**Scientist:** A phenylalanine closes the chain of our target, a DsrE family protein from Thermoplasmatales, and forms part of the site facing a 78-residue minibinder.

The target sequence is: MKNVAIIISTSNKEKAVAAATLAGVSRKNKFFGDVKLIFFGPSERFIADNDETIMKLINDYNSAGDSKAIACKLVATNLNLLDRLDKVSSVKLDMVGPIIKDLAEKDYEFLTF

The starting binder is: DHFSDGFGAVLAGFTPADKAEAKRLLDAMAAAASFAELENLSRQLRDVLARNMGPEFARDLEETIYRVLKLHFDSKNQ

Modelled complex:
Amino acid sequence: MKNVAIIISTSNKEKAVAAATLAGVSRKNKFFGDVKLIFFGPSERFIADNDETIMKLINDYNSAGDSKAIACKLVATNLNLLDRLDKVSSVKLDMVGPIIKDLAEKDYEFLTF
Amino acid sequence: DHFSDGFGAVLAGFTPADKAEAKRLLDAMAAAASFAELENLSRQLRDVLARNMGPEFARDLEETIYRVLKLHFDSKNQ
């Protein structure tokens, strides 16, 4: 059974909504051994802006498993979003580079959007 | 219960008939028995999406959905 990391970097809301939806439903339906949901790039503004649709989808994903969606702390810093993202309890801020390296060593399939 | 139940945000604003058809297609794609069936259902899904959104958005959305479901199909048929 494959493990999957869904990485959302796009500023295109419709694509981000589709990818976040698929992370949640695939996790809930146990399509894969593990499903990681990672926001890495311009998509982090949706979280910082408390976009109602994106935040609901993150909560759906979180509820379907035992770990939270991740946003990159370095990117948040570089985009001046860190203060806003620190206040968002439904997302874990972490260094995504080391996470991607670890997941690649564990043979995760990566789907980027 | 159904894979398609989680697509409320994606299908927001669809006509009731097209929402029902999109959900049927999504569930059928998740259960597809062959690659030919998965591809045929994906094309039908794109047509339903296009009726309810612009053709560029419909193509992008269908491609996103297809990528995940193709990976699922390949994983269960190894």

How do they meet?

Colleague: Binder helix 1 lies against target Thr21, Leu22 and Val25, while helix 4 runs past target Phe31, Phe32 and that terminal Phe113. All structures and effects here come from computation, with no experimental measurement.

Scientist: What happens with Phe3 to Leu and Phe7 to Leu, both in binder helix 1?

Colleague: The predicted effect is negative. Position 3 keeps target Val25 and Phe31 but loses Asn29, and position 7 keeps target Thr21 but loses Leu22 and Val25. Leucine probably covers this surface less fully than a ring, though the two mutations' shares can't be separated.

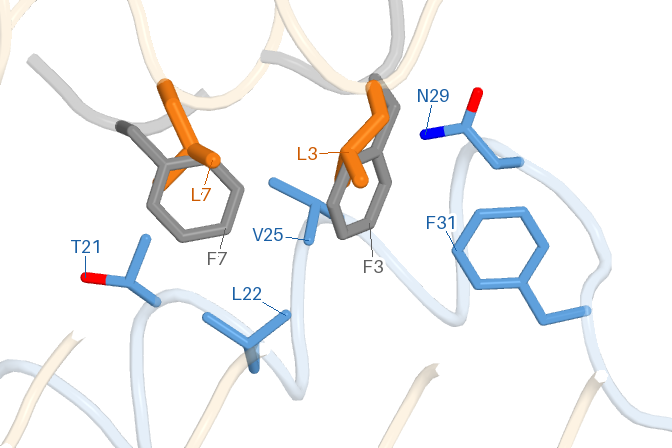
Binder Phe3 to Leu and Phe7 to Leu near target Thr21, Leu22, Val25 and Phe31, with old side chains gray, new ones orange and target residues blue. Only one of the repeated predictions is pictured each time, with dashes for its possible hydrogen bonds; some don't hold up in repeat predictions, and the text doesn't count them.

Scientist: And Ile65 to Met with Arg67 to Met, in helix 4?

Colleague: Predicted stability is essentially unchanged, so the start remains the current lead. Either residue at 65 only grazes target Leu22. Met67 gives up arginine's hydrogen bond to the target Thr112 backbone, but keeps Phe113 and adds Leu111, which may compensate.

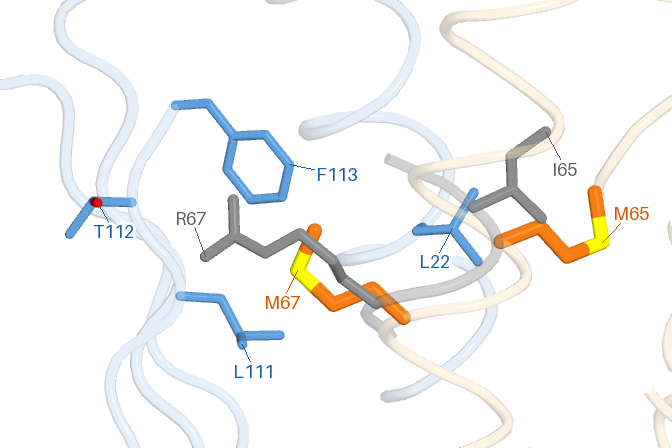
Binder Ile65 to Met and Arg67 to Met, with target Leu22, Leu111, Thr112 and Phe113.

Scientist: What about Phe7 to Asn alone?

Colleague: It is predicted to destabilize the complex strongly. The ring rests on target Thr21, Leu22 and Val25, whereas asparagine merely brushes Thr21 and Val25. A small polar amide seems a poor cover for this largely nonpolar patch.

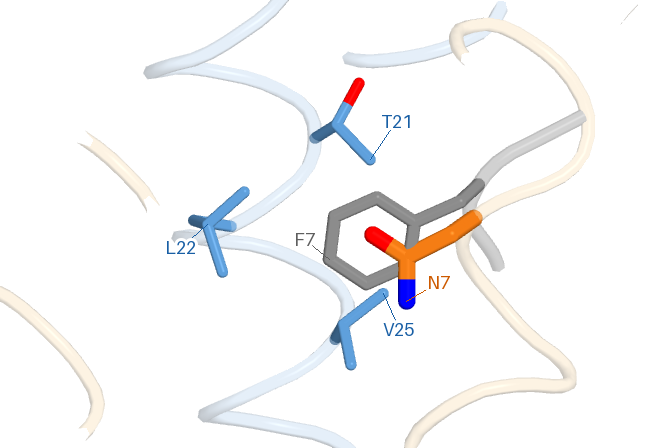
Binder Phe7 to Asn, with target Thr21, Leu22 and Val25.

Scientist: How does Val68 to Met fare, in helix 4?

Colleague: The predicted effect is positive, and this variant becomes the current lead. Methionine keeps valine's contacts with target Leu22 and Phe32 and extends to Leu111, plausibly filling more hydrophobic space. Binder Phe57 now meets target Lys15, and binder Arg67 trades its backbone hydrogen bond for a salt bridge with target Glu109.

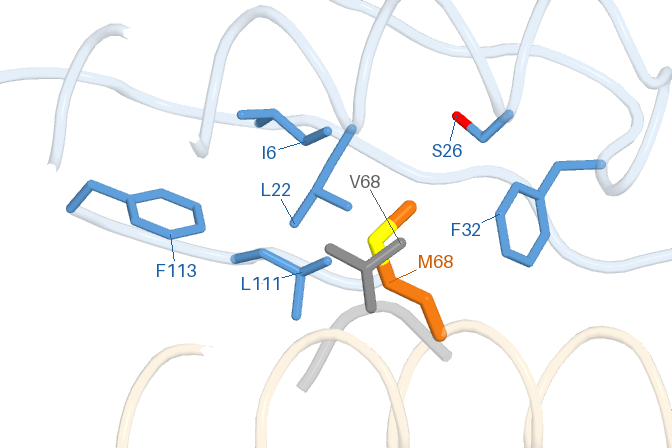
Binder Val68 to Met, with target Leu22, Phe32 and Leu111.

Scientist: Suppose Ala9 to Ile, in helix 1, comes with Met68 to Phe.

Colleague: That has a large negative predicted effect. Ile9 reaches target Lys56 and Leu57, where alanine made little contact. Phe68 gains target Ile6, Ser26 and Phe113 but leaves Phe32, and binder Arg67 loses its salt bridge. The rigid ring may shift the helix, although Ile9 could also be responsible.

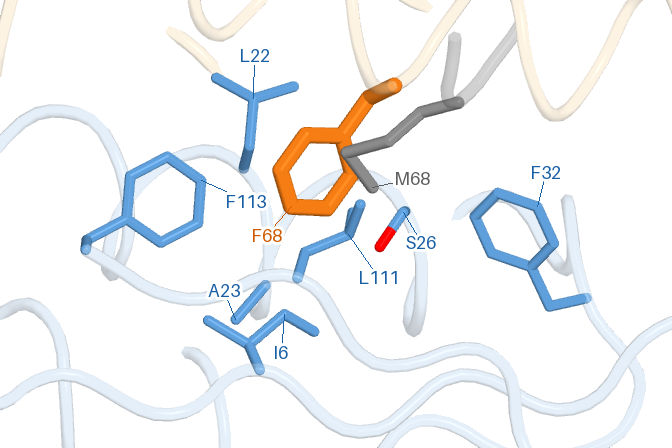
Binder Met68 to Phe, with target Ile6, Leu22, Ser26, Phe32, Leu111 and Phe113.

Scientist: What does Phe57 to Thr do, early in helix 4?

Colleague: It is predicted to destabilize the current lead's complex. Both side chains touch target Glu14 and Lys15, and binder Asp60 even gains a salt bridge with that lysine. The contacts don't explain the decline in this Met68 background.

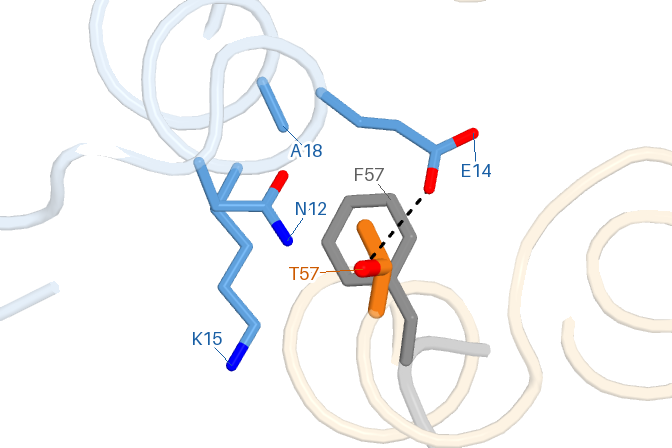
Binder Phe57 to Thr, with target Glu14 and Lys15.

Scientist: And Phe3 to Leu together with His72 to Leu, in helix 4?

Colleague: The predicted effect is strongly negative. Leu3 still meets target Val25 and Phe31. Leu72 also stays against target Phe31, but cannot make histidine's hydrogen bond to its backbone. That loss may matter, though neither mutation is isolated here.

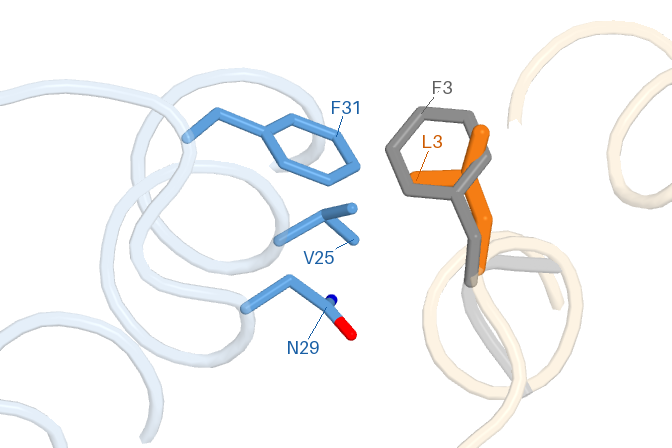
Binder Phe3 to Leu, with target Val25, Asn29 and Phe31.

Scientist: What about Met53 to Lys, in the loop before helix 4?

Colleague: Destabilization is predicted. Methionine has no lasting target contact, while lysine forms a salt bridge with target Glu14. However, the bridge between binder Arg67 and target Glu109 disappears, so the new charge pair may come at a cost elsewhere.

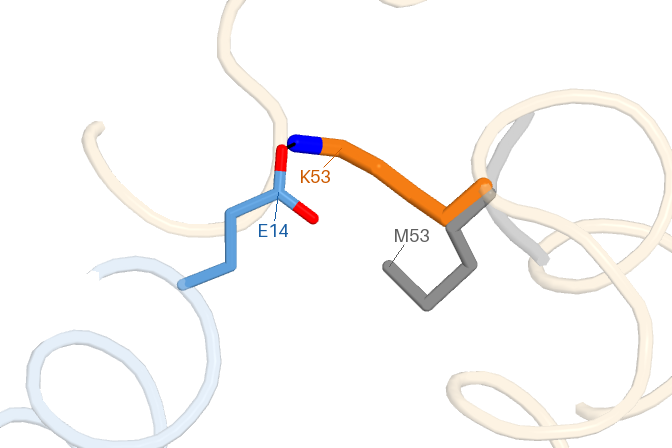
Binder Met53 to Lys, with target Glu14.

Scientist: How about Asp47 to Arg, in helix 3, with Met68 to Val?

Colleague: Together they are predicted to destabilize the complex greatly. Neither residue at 47 holds a target contact. Position 68 loses target Leu111, binder Phe57 leaves target Lys15, and binder Arg67 loses its salt bridge. Undoing the earlier gain probably contributes, and the charge reversal may act indirectly.

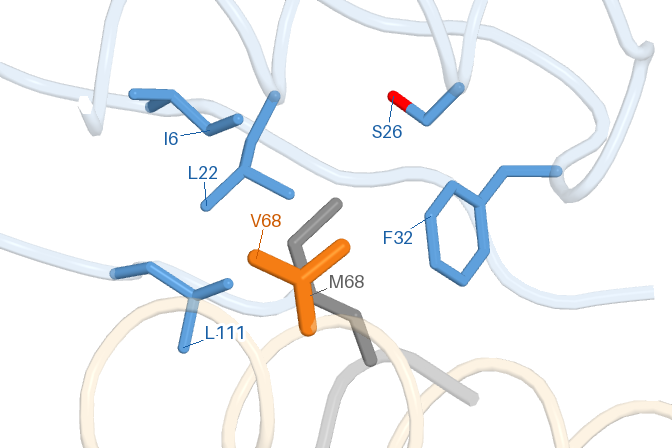
Binder Met68 to Val, with target Leu22, Phe32 and Leu111.

Scientist: And Leu69 to Val, in helix 4?

Colleague: The predicted effect is neutral, so leucine stays. The shorter valine scarcely reaches target Phe31, which leucine lies against, suggesting that this contact contributes little.

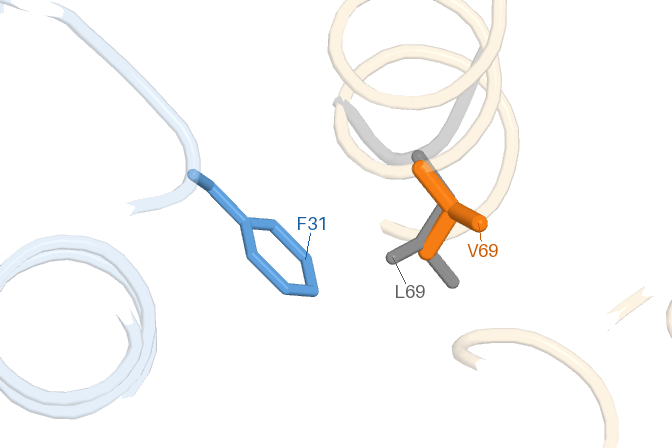
Binder Leu69 to Val, with target Phe31.

Scientist: What if Phe57 to Thr is paired with Met68 to Val?

Colleague: The pair is predicted to stabilize the complex, and both mutations enter the current lead. Thr57 touches target Glu14 without Lys15, and Val68 now reaches target Leu111 as well as Leu22 and Phe32. Binder Ala30, Leu61 and Thr64 gain contacts with target Phe31, Glu14 and Ala18, respectively, although the binder's Arg67 salt bridge and His72 hydrogen bond go. Since Thr57 is unfavorable alongside Met68, the two smaller residues may let the helix settle in a way neither allows alone.

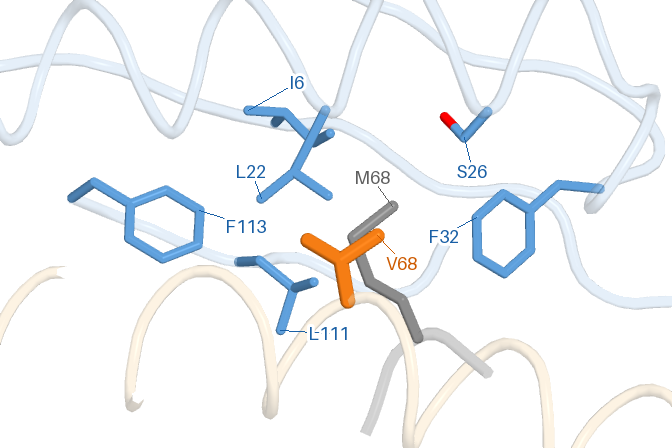
Binder Met68 to Val, with target Leu22, Phe32, Leu111 and Phe113.

Scientist: What does Gly6 to His do, in helix 1?

Colleague: Its predicted effect is large and negative. Glycine only skims target Thr21 and Val25. Histidine contacts target Val25 and Lys28, but binder Phe7 loses that valine and binder Val10 loses target Ala18 and Thr21. The added bulk seems to prop the helix away.

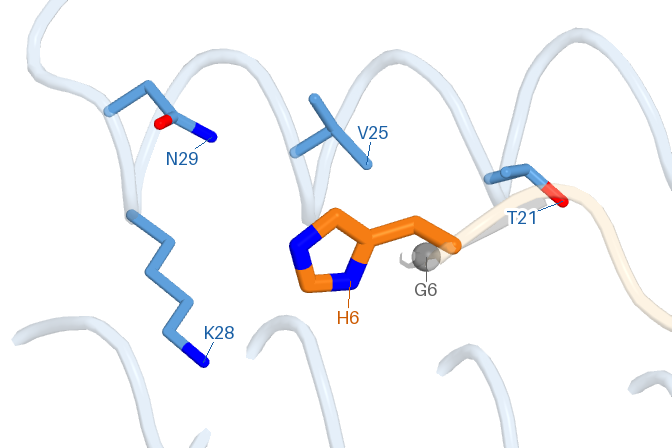
Binder Gly6 to His, with target Thr21, Val25 and Lys28.

Scientist: And Val10 to Arg, a turn farther along?

Colleague: This is predicted to destabilize the complex. Valine sits against target Ala18 and Thr21, and arginine exchanges them for Val17. A long, charged side chain probably fits this close approach less well than a compact, nonpolar one.

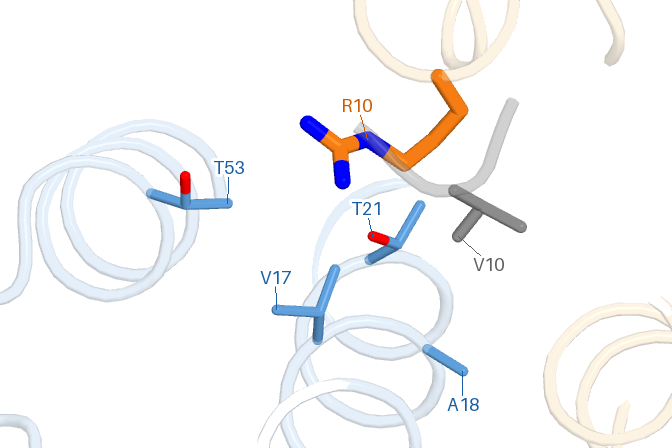
Binder Val10 to Arg, with target Val17, Ala18 and Thr21.

Scientist: What about Thr64 to Val with Ser75 to Asn, in helix 4?

Colleague: No appreciable change is predicted, and neither is carried forward. Valine resembles threonine in shape and meets the same target Ala18, Ala19 and Phe113. Asn75 keeps the hydrogen bond to the target Lys2 backbone, adds one to the Phe31 backbone and touches Met1. Contacts lost by binder Ile65 and Leu71 may offset those gains.

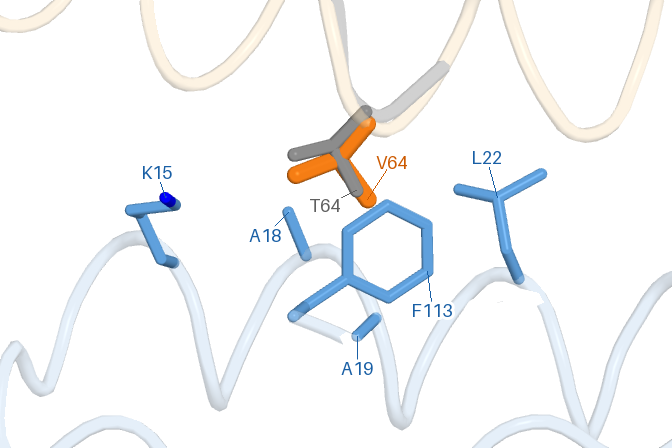
Binder Thr64 to Val, with target Ala18, Ala19 and Phe113.

Scientist: How does Gly6 to Asn fare?

Colleague: Strong destabilization is predicted. Asparagine leans on target Val25, which glycine hardly reaches, while binder Ala30 and Leu69 lose target Phe31. Taken with histidine, this suggests there is little room for a side chain here.

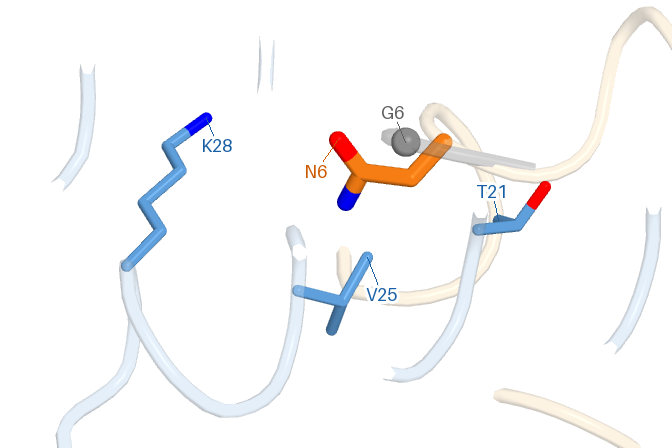
Binder Gly6 to Asn, with target Thr21, Val25 and Lys28.

Scientist: And Arg67 to Phe with His72 to Ile?

Colleague: The predicted effect is strongly negative. In the current lead, Arg67 hydrogen-bonds to the target Thr112 backbone and lies against Phe113, while binder His72 meets target Phe31 and Phe32. The variant cannot be placed reliably, so its contacts are unknown. Losing both polar side chains is only a possible explanation.

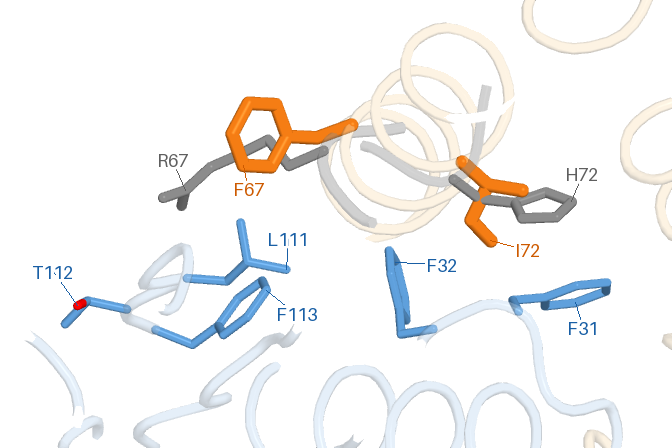
Binder Arg67 to Phe and His72 to Ile, with target Phe31, Phe32, Thr112 and Phe113.

Scientist: What happens with Leu71 to His, in helix 4?

Colleague: It has a negative predicted effect. Histidine keeps target Phe32, Glu109 and Leu111 but loses Lys2 and Val4, and binder Val68 slips off target Leu111. A flat, polar ring probably fills this spot less well than leucine.

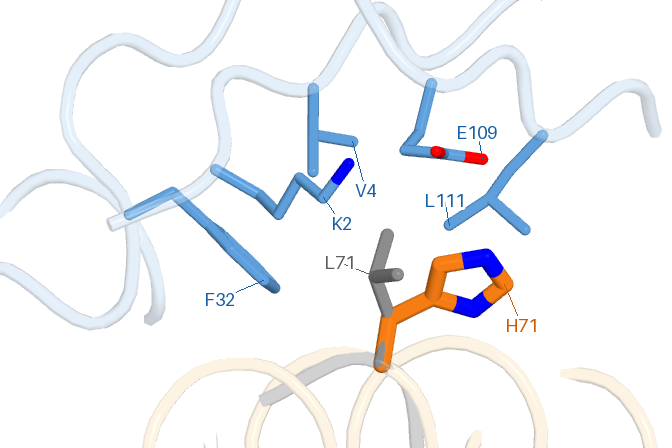
Binder Leu71 to His, with target Lys2, Val4, Phe32, Glu109 and Leu111.

Scientist: Which variant comes out best overall?

Colleague: The one from Phe57 to Thr with Met68 to Val. Because that restores the original valine, only Thr57 differs from the start, yet the predicted improvement is large and the interface is modelled with confidence.

Its sequence is: DHFSDGFGAVLAGFTPADKAEAKRLLDAMAAAASFAELENLSRQLRDVLARNMGPETARDLEETIYRVLKLHFDSKNQ

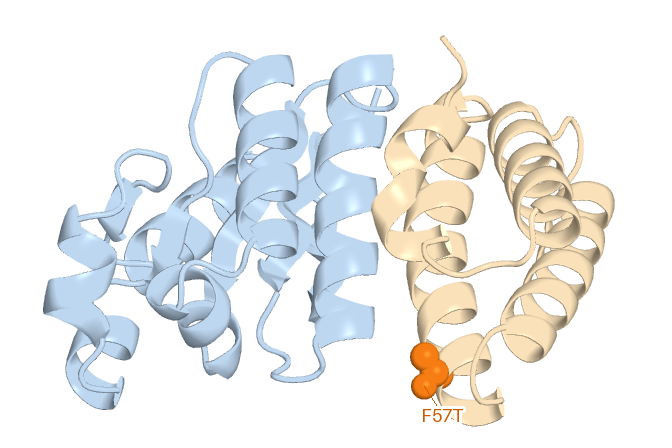
The final complex, with the target pale blue, the binder pale orange and the side chain from Phe57 to Thr as orange spheres.

Scientist: So what does this target want from a binder?

Colleague: The predictions favor a close, largely hydrophobic fit. On binder helix 1, that means rings at 3 and 7 around target Val25, a compact valine at 10, and glycine at 6. On helix 4, they favor Val68 and Leu71 against target Phe32 and Leu111, with threonine at 57 provided 68 is valine. Binder Arg67 and His72 are worth keeping, although a variant with methionine at 67 is tolerated, as are conservative changes at 64, 65, 69 and 75.

They argue against bulk at binder position 6, polar or charged replacements at 7, 10 and 71, and counting on an added salt bridge to help. Positions 57 and 68 are best chosen together, since the preferred side chain at each depends on the other.